# Design review: an antibody Fv against DNA polymerase subunit beta

The target is DNA polymerase subunit beta from the Terrabacteria group, possibly a single domain of it.

Target sequence: MQDIQPVKTQIPIDYKKIIEFCQRWQIAELALFGSVLRDDFQLDSSDIDVLVVFADEVKNTIEDLLDMEDELKTIFGRDVDLVERRIIEQSRNYLRRQAILNSAKAIYATP

Starting Fv, numbered sequentially along each chain: VH: QITLKESGPTLVKPTQTLTLTCTVSGFSLTDAWVHWIRQPPGKALEWLGVISMFGKKRYNAAFMSRLTITKDNSKNQVVLTMNNMDPVDTATYYCARVTKEVPGSDYWGQGTLVTVSS VL: DIQMTQSPSSLSASVGDRVTITCKASQDIEDYLAWYQQKPGKAPKLLIYDASKRYTGVPDRFSGSGYGTDFTFTISSLQPEDIATYFCQQAYDTPRTFGQGTKLEIK

A model of the two together, with the target as the first chain:
């Protein structure tokens, strides 16, 4: 039984596919941020902004993240910008860092 | 038996568009990422961009406005297009493979020197 | 962009010597670091990935270590065929960035 909280978004979420994706890639938390959570989302053009945390000891390269984006594009039906939380936490743009981390809403988390 | 080979013009005039083709053999473009990297004479390597197994692209922001990477899996070809060439773009251009098993560029093409001059 | 700073920029050593090259990243890149060898007129060859893992077929005199920001590449006993430029590359984020290289010569 997955611990997924209902999240108001501008698009429908296929939670079964998200769970399967997260389990395959050993993702501990997957969250949405940006316009998909707000009324300024453009149904015909906006990308989906996704923030991920991997399980401990999971090692991924930028190439792995590109493959995950391609899979998520299939799941959401549109382009996805996938960002790792650890990279955002290291960003020197601290205002953007805080905006992303404070607004992100988890749609998948391991217990 | 794994090979990559860059082909295209070796001399380009300023403002022209460069098109280079990386032809691969011994592996499928659906099983690997292909990176484009260049090396100006006597200088450090510069990463240009990558195309994923599924055709997703990432570009170095410094070149993003004039750089396009595409591929054709059935022809075993990855194509680099760079608009508005300048003499500072004179470099040896490489394509290189990365796989999931080895997160480094394990096979490189021999490279092709592209000179940009009047 | 993540900056990679190598030292030294060049060095000369004798056959049999232990050679050490360092690479420093401008931010924490964990162990996402590779080392390459480039001989004149040739494409780079991968030696080390994930900071310390030797690529297949690479002689065991080549080794790497480090985590975070400080990385070391070592040739335990220098051979004549090791004349080359060596450089590091971070694989942590885009753009992938390279050190400026270390030119190794044999005395």
């Amino acid at each position: 039984m997955q611990d997924i909280q209902p999240v108001k978004t501008q698009i429908p979420i296929d939670y079964k596919k998200i769970i399967e994706f997260c389990q395959r890639w050993q993702i501990a938390e997957l969250a949405l941020f940006g316009s998909v959570l707000r009324d300024d989302f453009q149904l015909d053009s906006s990308d989906i902004d996704v923030l991920v945390v991997f399980a401990d000891e999971v090692k991924n390269t930028i190439e792995d993240l590109l493959d995950m984006e391609d899979e998520l594009k299939t799941i959401f039906g549109r382009d996805v910008d996938l960002v790792e939380r650890r990279i955002i936490e290291q960003s020197r743009n601290y205002l953007r860092r805080q905006a992303i981390l404070n607004s992100a809403k988890a749609i998948y988390a391991t217990p | 038996q794994i090979t990559l080979k860059e082909s295209g013009p070796t001399l380009v005039k300023p403002t022209q568009t460069l098109t280079l083709t990386c032809t691969v053999s011994g592996f499928s473009l659906t099983d690997a990422w292909v990176h484009w990297i260049r090396q100006p004479p006597g200088k450090a390597l510069e990463w240009l961009g990558v195309i994923s197994m599924f055709g997703k692209k990432r570009y170095n922001a410094a070149f993003m406005s004039r750089l396009t990477i595409t591929k054709d899996n059935s022809k075993n070809q990855v194509v680099l297009t760079m608009n508005n060439m300048d003499p500072v773009d004179t470099a040896t251009y490489y394509c290189a493979r990365v796989t999931k098993e080895v997160p480094g560029s394990d096979y490189w093409g021999q490279g092709t020197l592209v000179t940009v001059s009047s | 962009d993540i900056q990679m700073t190598q030292s030294p920029s060049s060095l000369s050593a004798s056959v049999g010597d232990r050679v050490t090259i360092t690479c420093k990243a401008s931010q924490d890149i964990e162990d996402y670091l590779a080392w390459y060898q480039q001989k004149p007129g040739k494409a780079p060859k991968l030696l080390i990935y994930d900071a310390s893992k030797r690529y297949t077929g690479v002689p065991d005199r080549f080794s790497g270590s480090g985590y975070g920001t400080d990385f070391t590449f070592t040739i335990s006993s220098l051979q004549p065929e090791d004349i080359a430029t060596y450089f590091c590359q971070q694989a942590y984020d885009t753009p992938r960035t390279f050190g400026q290289g270390t030119k190794l010569e044999i005395k």

All structures and outcomes here are computed, and none is measured.

## 1. Heavy S52Y

Heavy S52, in CDR-H2, rests against target L66 and hydrogen-bonds to target D70. Modelling S52Y suggests poorer binding than the starting design, which remains the current lead. The mutant cannot be placed reliably, but tyrosine is plausibly too bulky this close to the target helix.

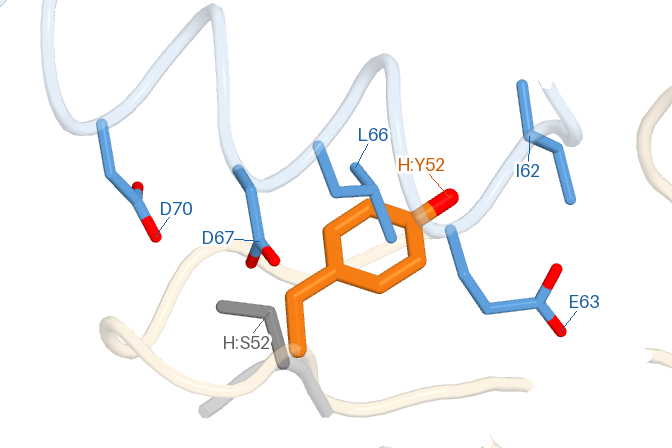
Heavy S52Y overlaid on the earlier design's pose, with the old side chain gray, the new one orange and target I62, E63, L66, D67 and D70 blue. In every panel, a dashed line is a polar contact in that particular model; only those that persist from model to model count as bonds in the text.

## 2. Light D50S

Light D50, in CDR-L2, forms a salt bridge with target K59. Following D50S, the complex shows impaired binding in the prediction. No dependable structure emerges, though a short, neutral serine presumably offers the lysine little in place of the charge.

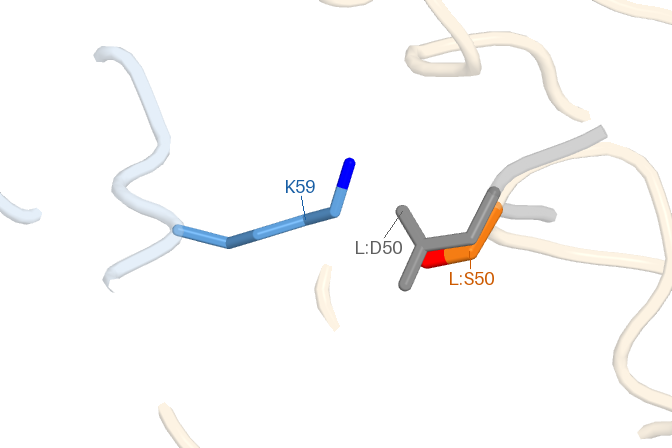
Light D50S beside target K59.

## 3. Heavy M53R

Heavy M53, in CDR-H2, only grazes target D67. In the M53R mutant, the binder's predicted hold is far stronger, and it becomes the current lead. Arginine forms a salt bridge with D67, a charge match that likely outweighs the lost contact between heavy P103 and target T61.

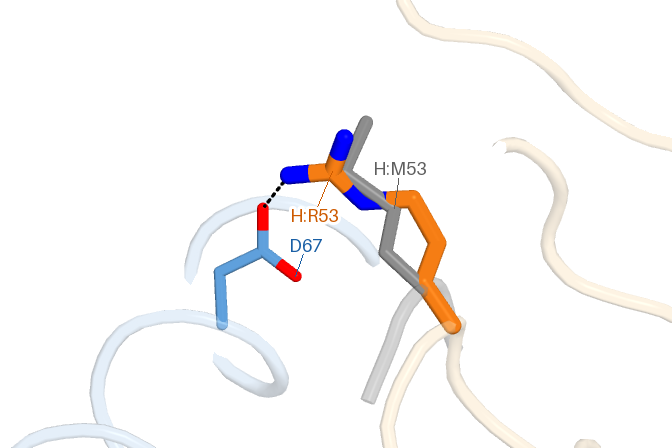
Heavy M53R beside target D67.

## 4. Light E30D

Light E30, in CDR-L1, makes a salt bridge with target R86. For E30D, computed binding is on par with the current lead. The shorter aspartate keeps no stable contact, and heavy K100 loses its bridge to target D64, so neither pairing appears essential.

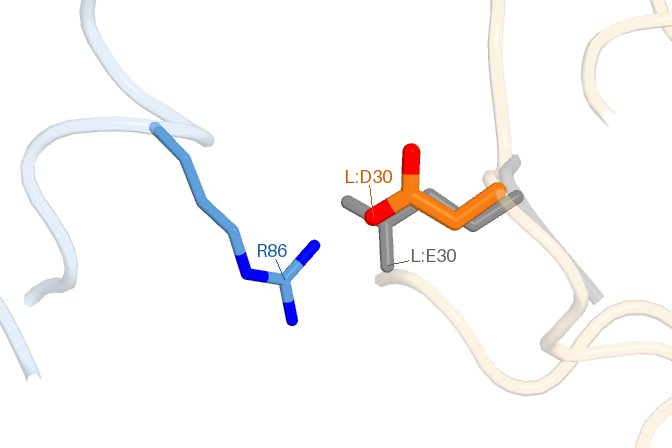
Light E30D with target R86.

## 5. Heavy F54K

Heavy F54, in CDR-H2, lies against target D70. Following F54K, predicted binding is essentially unaltered. Lysine also lies against D70 but forms no salt bridge, which may be why the added charge brings no benefit. Light Y32 loses its packing against target N60.

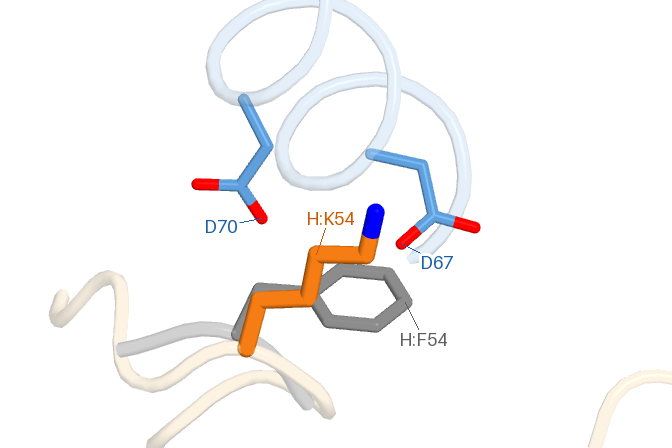
Heavy F54K near target D67 and D70.

## 6. Light E30W

This swap puts a large aromatic in place of the glutamate paired with target R86. The E30W mutant is expected to bind about as strongly as the current lead. Tryptophan leans on R86, perhaps making up for the missing salt bridge.

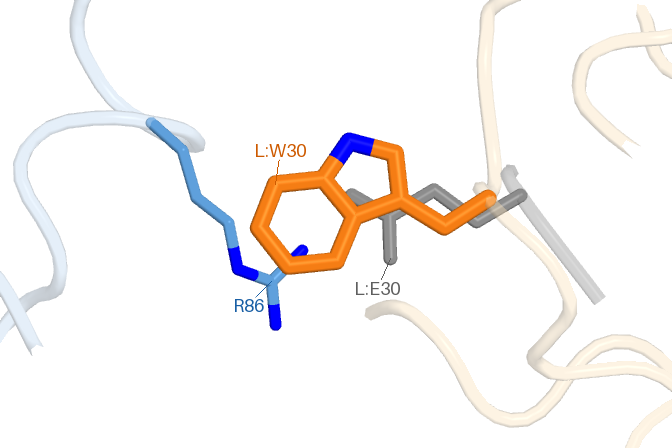
Light E30W beside target R86.

## 7. Light E30S

Here the same partner of target R86 becomes a small, neutral serine. Modelling E30S suggests roughly unchanged binding. Serine makes no lasting contact, and heavy S52 loses its hydrogen bond to target D70. The charge at light 30 therefore seems dispensable even without a replacement contact.

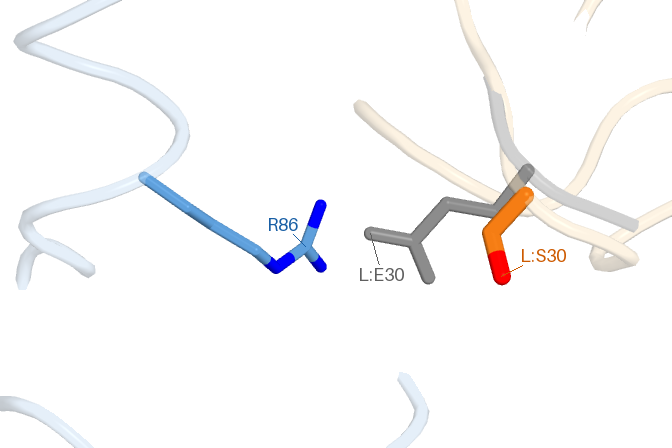
Light E30S with target R86.

## 8. Light D50Y

Light D50, the salt-bridge partner of target K59, becomes tyrosine. Following D50Y, the modelled complex shows about the same binding. The ring settles against K59. Given the serine result on the starting design, this position may need to engage the lysine, through either charge or packing.

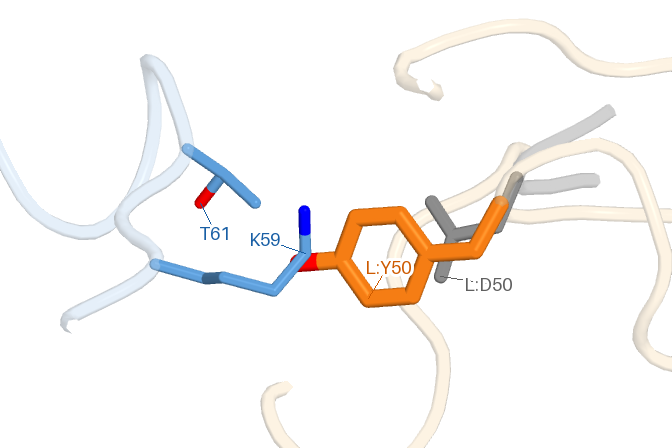
Light D50Y near target K59 and T61.

## 9. Heavy V98H

Heavy V98, in CDR-H3, sits against target E63. In the V98H mutant, the predicted hold is weaker. Histidine keeps the packing and adds a hydrogen bond to E63, so the contacts do not explain the loss. Accommodating a larger, polar ring may be costly.

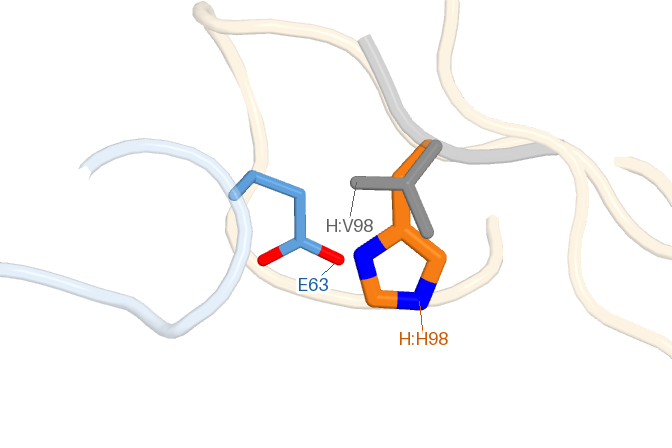
Heavy V98H beside target E63.

## 10. Heavy R53H/F54L

Heavy R53 bridges to target D67, while heavy F54 touches target D70. For R53H/F54L, computed binding is far weaker than that of the current lead. Histidine makes only a hydrogen bond to D67, leucine still touches D70, and heavy W33 loses its bond to the target E63 backbone. The missing salt bridge is the likeliest cause, although neither swap is tested alone.

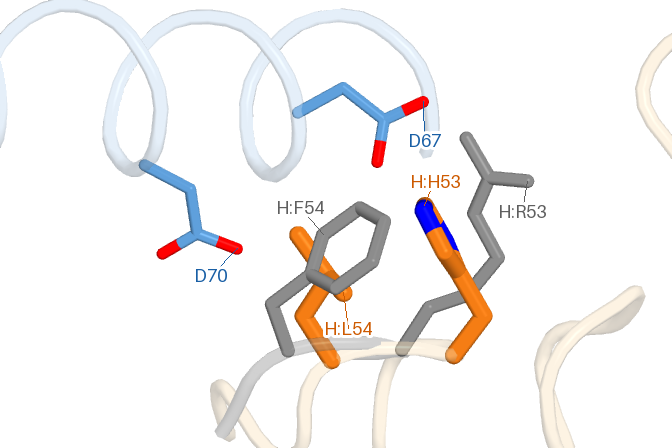
Heavy R53H/F54L with target D67 and D70.

## 11. Heavy F54G

This swap removes the ring that rests on target D70. Following F54G, predicted binding is largely unaltered. Glycine hardly reaches D70, which implies that the ring's packing contributes little.

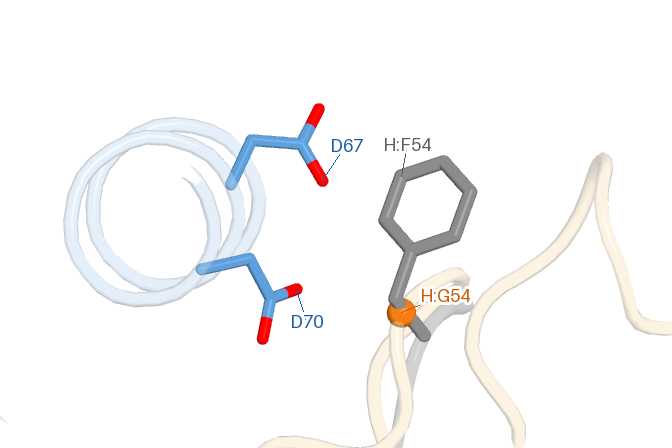
Heavy F54G near target D67 and D70.

## 12. Heavy S52G

Heavy S52 contacts target L66 and hydrogen-bonds to target D70. The S52G mutant is expected to bind more strongly and becomes the current lead, retaining heavy M53R. Glycine only brushes L66, but heavy W33 now packs against that leucine, while heavy K56 loses its salt bridge to target E69. Removing the side chain may let the helix settle closer, consistent with tyrosine faring worse here.

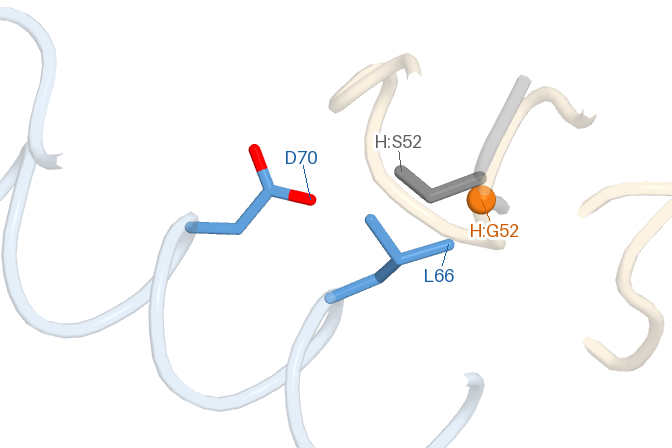
Heavy S52G with target L66 and D70.

## 13. Heavy W33Y/F54G

Heavy W33, in CDR-H1, covers target E63, L66 and D67 and hydrogen-bonds to the E63 backbone. Heavy F54 now touches target D67 and D70. Modelling W33Y/F54G suggests little change in binding.

Tyrosine keeps the E63 and D67 packing and hydrogen-bonds to D67, but gives up L66 and the backbone bond. The glycine backbone bonds to D70, heavy R58 gains contact with target L65, and heavy K100 bridges to D67. These gains and losses may cancel.

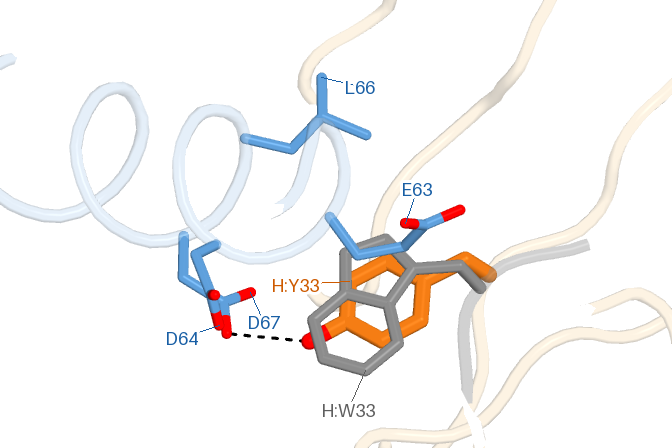
Heavy W33Y with target E63, D64, L66 and D67.

## 14. Light Y92M

Light Y92, in CDR-L3, hydrogen-bonds to target R86 and Q90 and lies against target R86 and I87. Following Y92M, the complex shows similar predicted binding. Methionine preserves the packing without the hydrogen bonds, and light Q27 also loses its bond to Q90. Packing appears sufficient here.

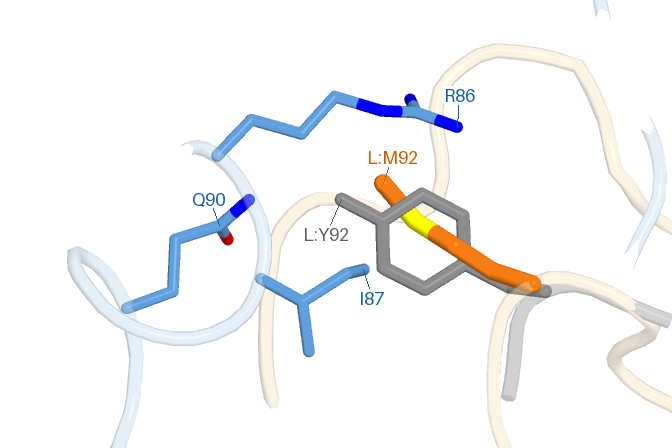
Light Y92M near target R86, I87 and Q90.

## 15. Light Q27L/T94F

Light Q27, in CDR-L1, hydrogen-bonds to target Q90, and light T94, in CDR-L3, touches target I62. In the Q27L/T94F mutant, the computed hold is about the same. Leucine rests on Q90, and phenylalanine spans target I62 and L66. Heavy H35 gains packing with target E63 and heavy K56 regains its bridge to target E69, but light Y92 loses its bond to target R86. The added nonpolar contact may merely offset the lost hydrogen bonds.

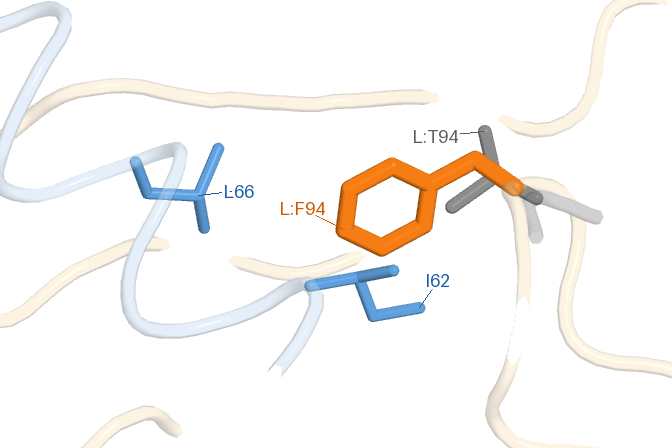
Light T94F with target I62 and L66.

## 16. Heavy K56R

Heavy K56, in CDR-H2, lies along target L66 and E69 and bridges to target D81. It also hydrogen-bonds to the target V80 backbone and, through its own backbone, to target D70. For K56R, predicted binding is level with the current lead. Arginine keeps all of this and adds a bridge to E69, suggesting that lysine already meets the site's needs.

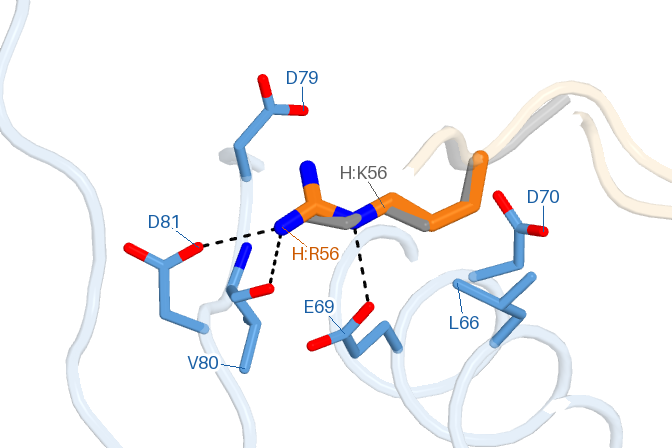
Heavy K56R among target L66, E69, D70, D79, V80 and D81.

## 17. Light E30Y/R96L

Light E30 forms a salt bridge with target R86, and light R96, in CDR-L3, forms one with target E63. Following E30Y/R96L, predicted binding is enhanced, and the mutant becomes the current lead. Both bridges go: tyrosine lies against R86, and leucine just skims target I62. The neutral results at light 30 hint that R96L matters, perhaps by sparing the cost of burying an arginine, but neither swap is isolated and the contacts do not explain the gain.

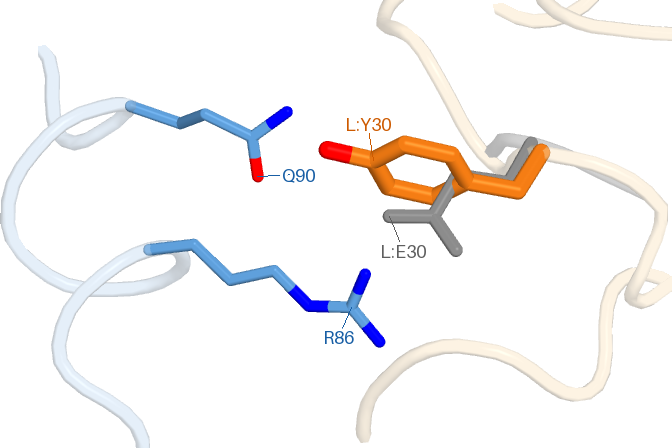
Light E30Y near target R86 and Q90.

## The best design and what the target wants

The best design combines heavy S52G/M53R with light E30Y/R96L. It is predicted to bind far better than the start, with a confidently modelled interface.

Final Fv: VH: QITLKESGPTLVKPTQTLTLTCTVSGFSLTDAWVHWIRQPPGKALEWLGVIGRFGKKRYNAAFMSRLTITKDNSKNQVVLTMNNMDPVDTATYYCARVTKEVPGSDYWGQGTLVTVSS VL: DIQMTQSPSSLSASVGDRVTITCKASQDIYDYLAWYQQKPGKAPKLLIYDASKRYTGVPDRFSGSGYGTDFTFTISSLQPEDIATYFCQQAYDTPLTFGQGTKLEIK

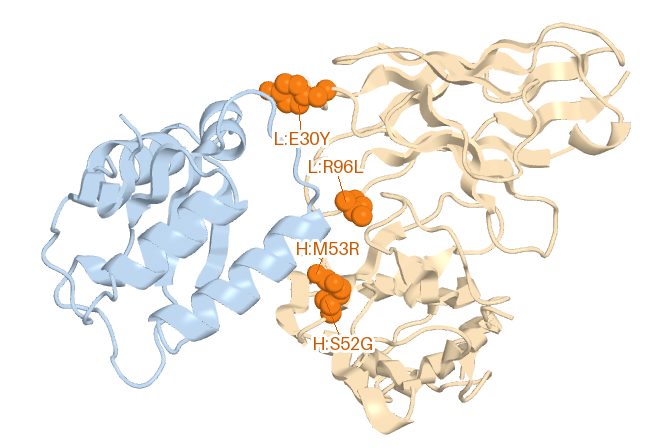
The final complex, with the target pale blue, the binder pale orange and side chains that differ from the start as orange spheres.

The predictions favor a heavy chain that meets the acidic helix around target E63 to D70 with positive charge and a close fit. The clearest preferences are arginine at heavy 53, facing target D67, and glycine at heavy 52. Heavy W33, V50, K56 and R58 surround target L66, with the last two also pairing with target D81 and E69, respectively. Heavy H35 and V98 meet target E63. Heavy 56 accepts lysine or arginine, while heavy 54 tolerates lysine or even glycine.

On the light chain, the models favor keeping target K59 engaged through light D31, Y32 and an aspartate or tyrosine at 50. Tyrosine or methionine at light 92 covers target R86 and I87. Light 30 is permissive, and tyrosine there is favored in combination with leucine at light 96.

The predictions argue against bulk at heavy 52, histidine at heavy 98, serine at light 50 and the heavy R53H/F54L pair. An extra hydrogen bond or salt bridge is not, by itself, a dependable sign of better predicted binding.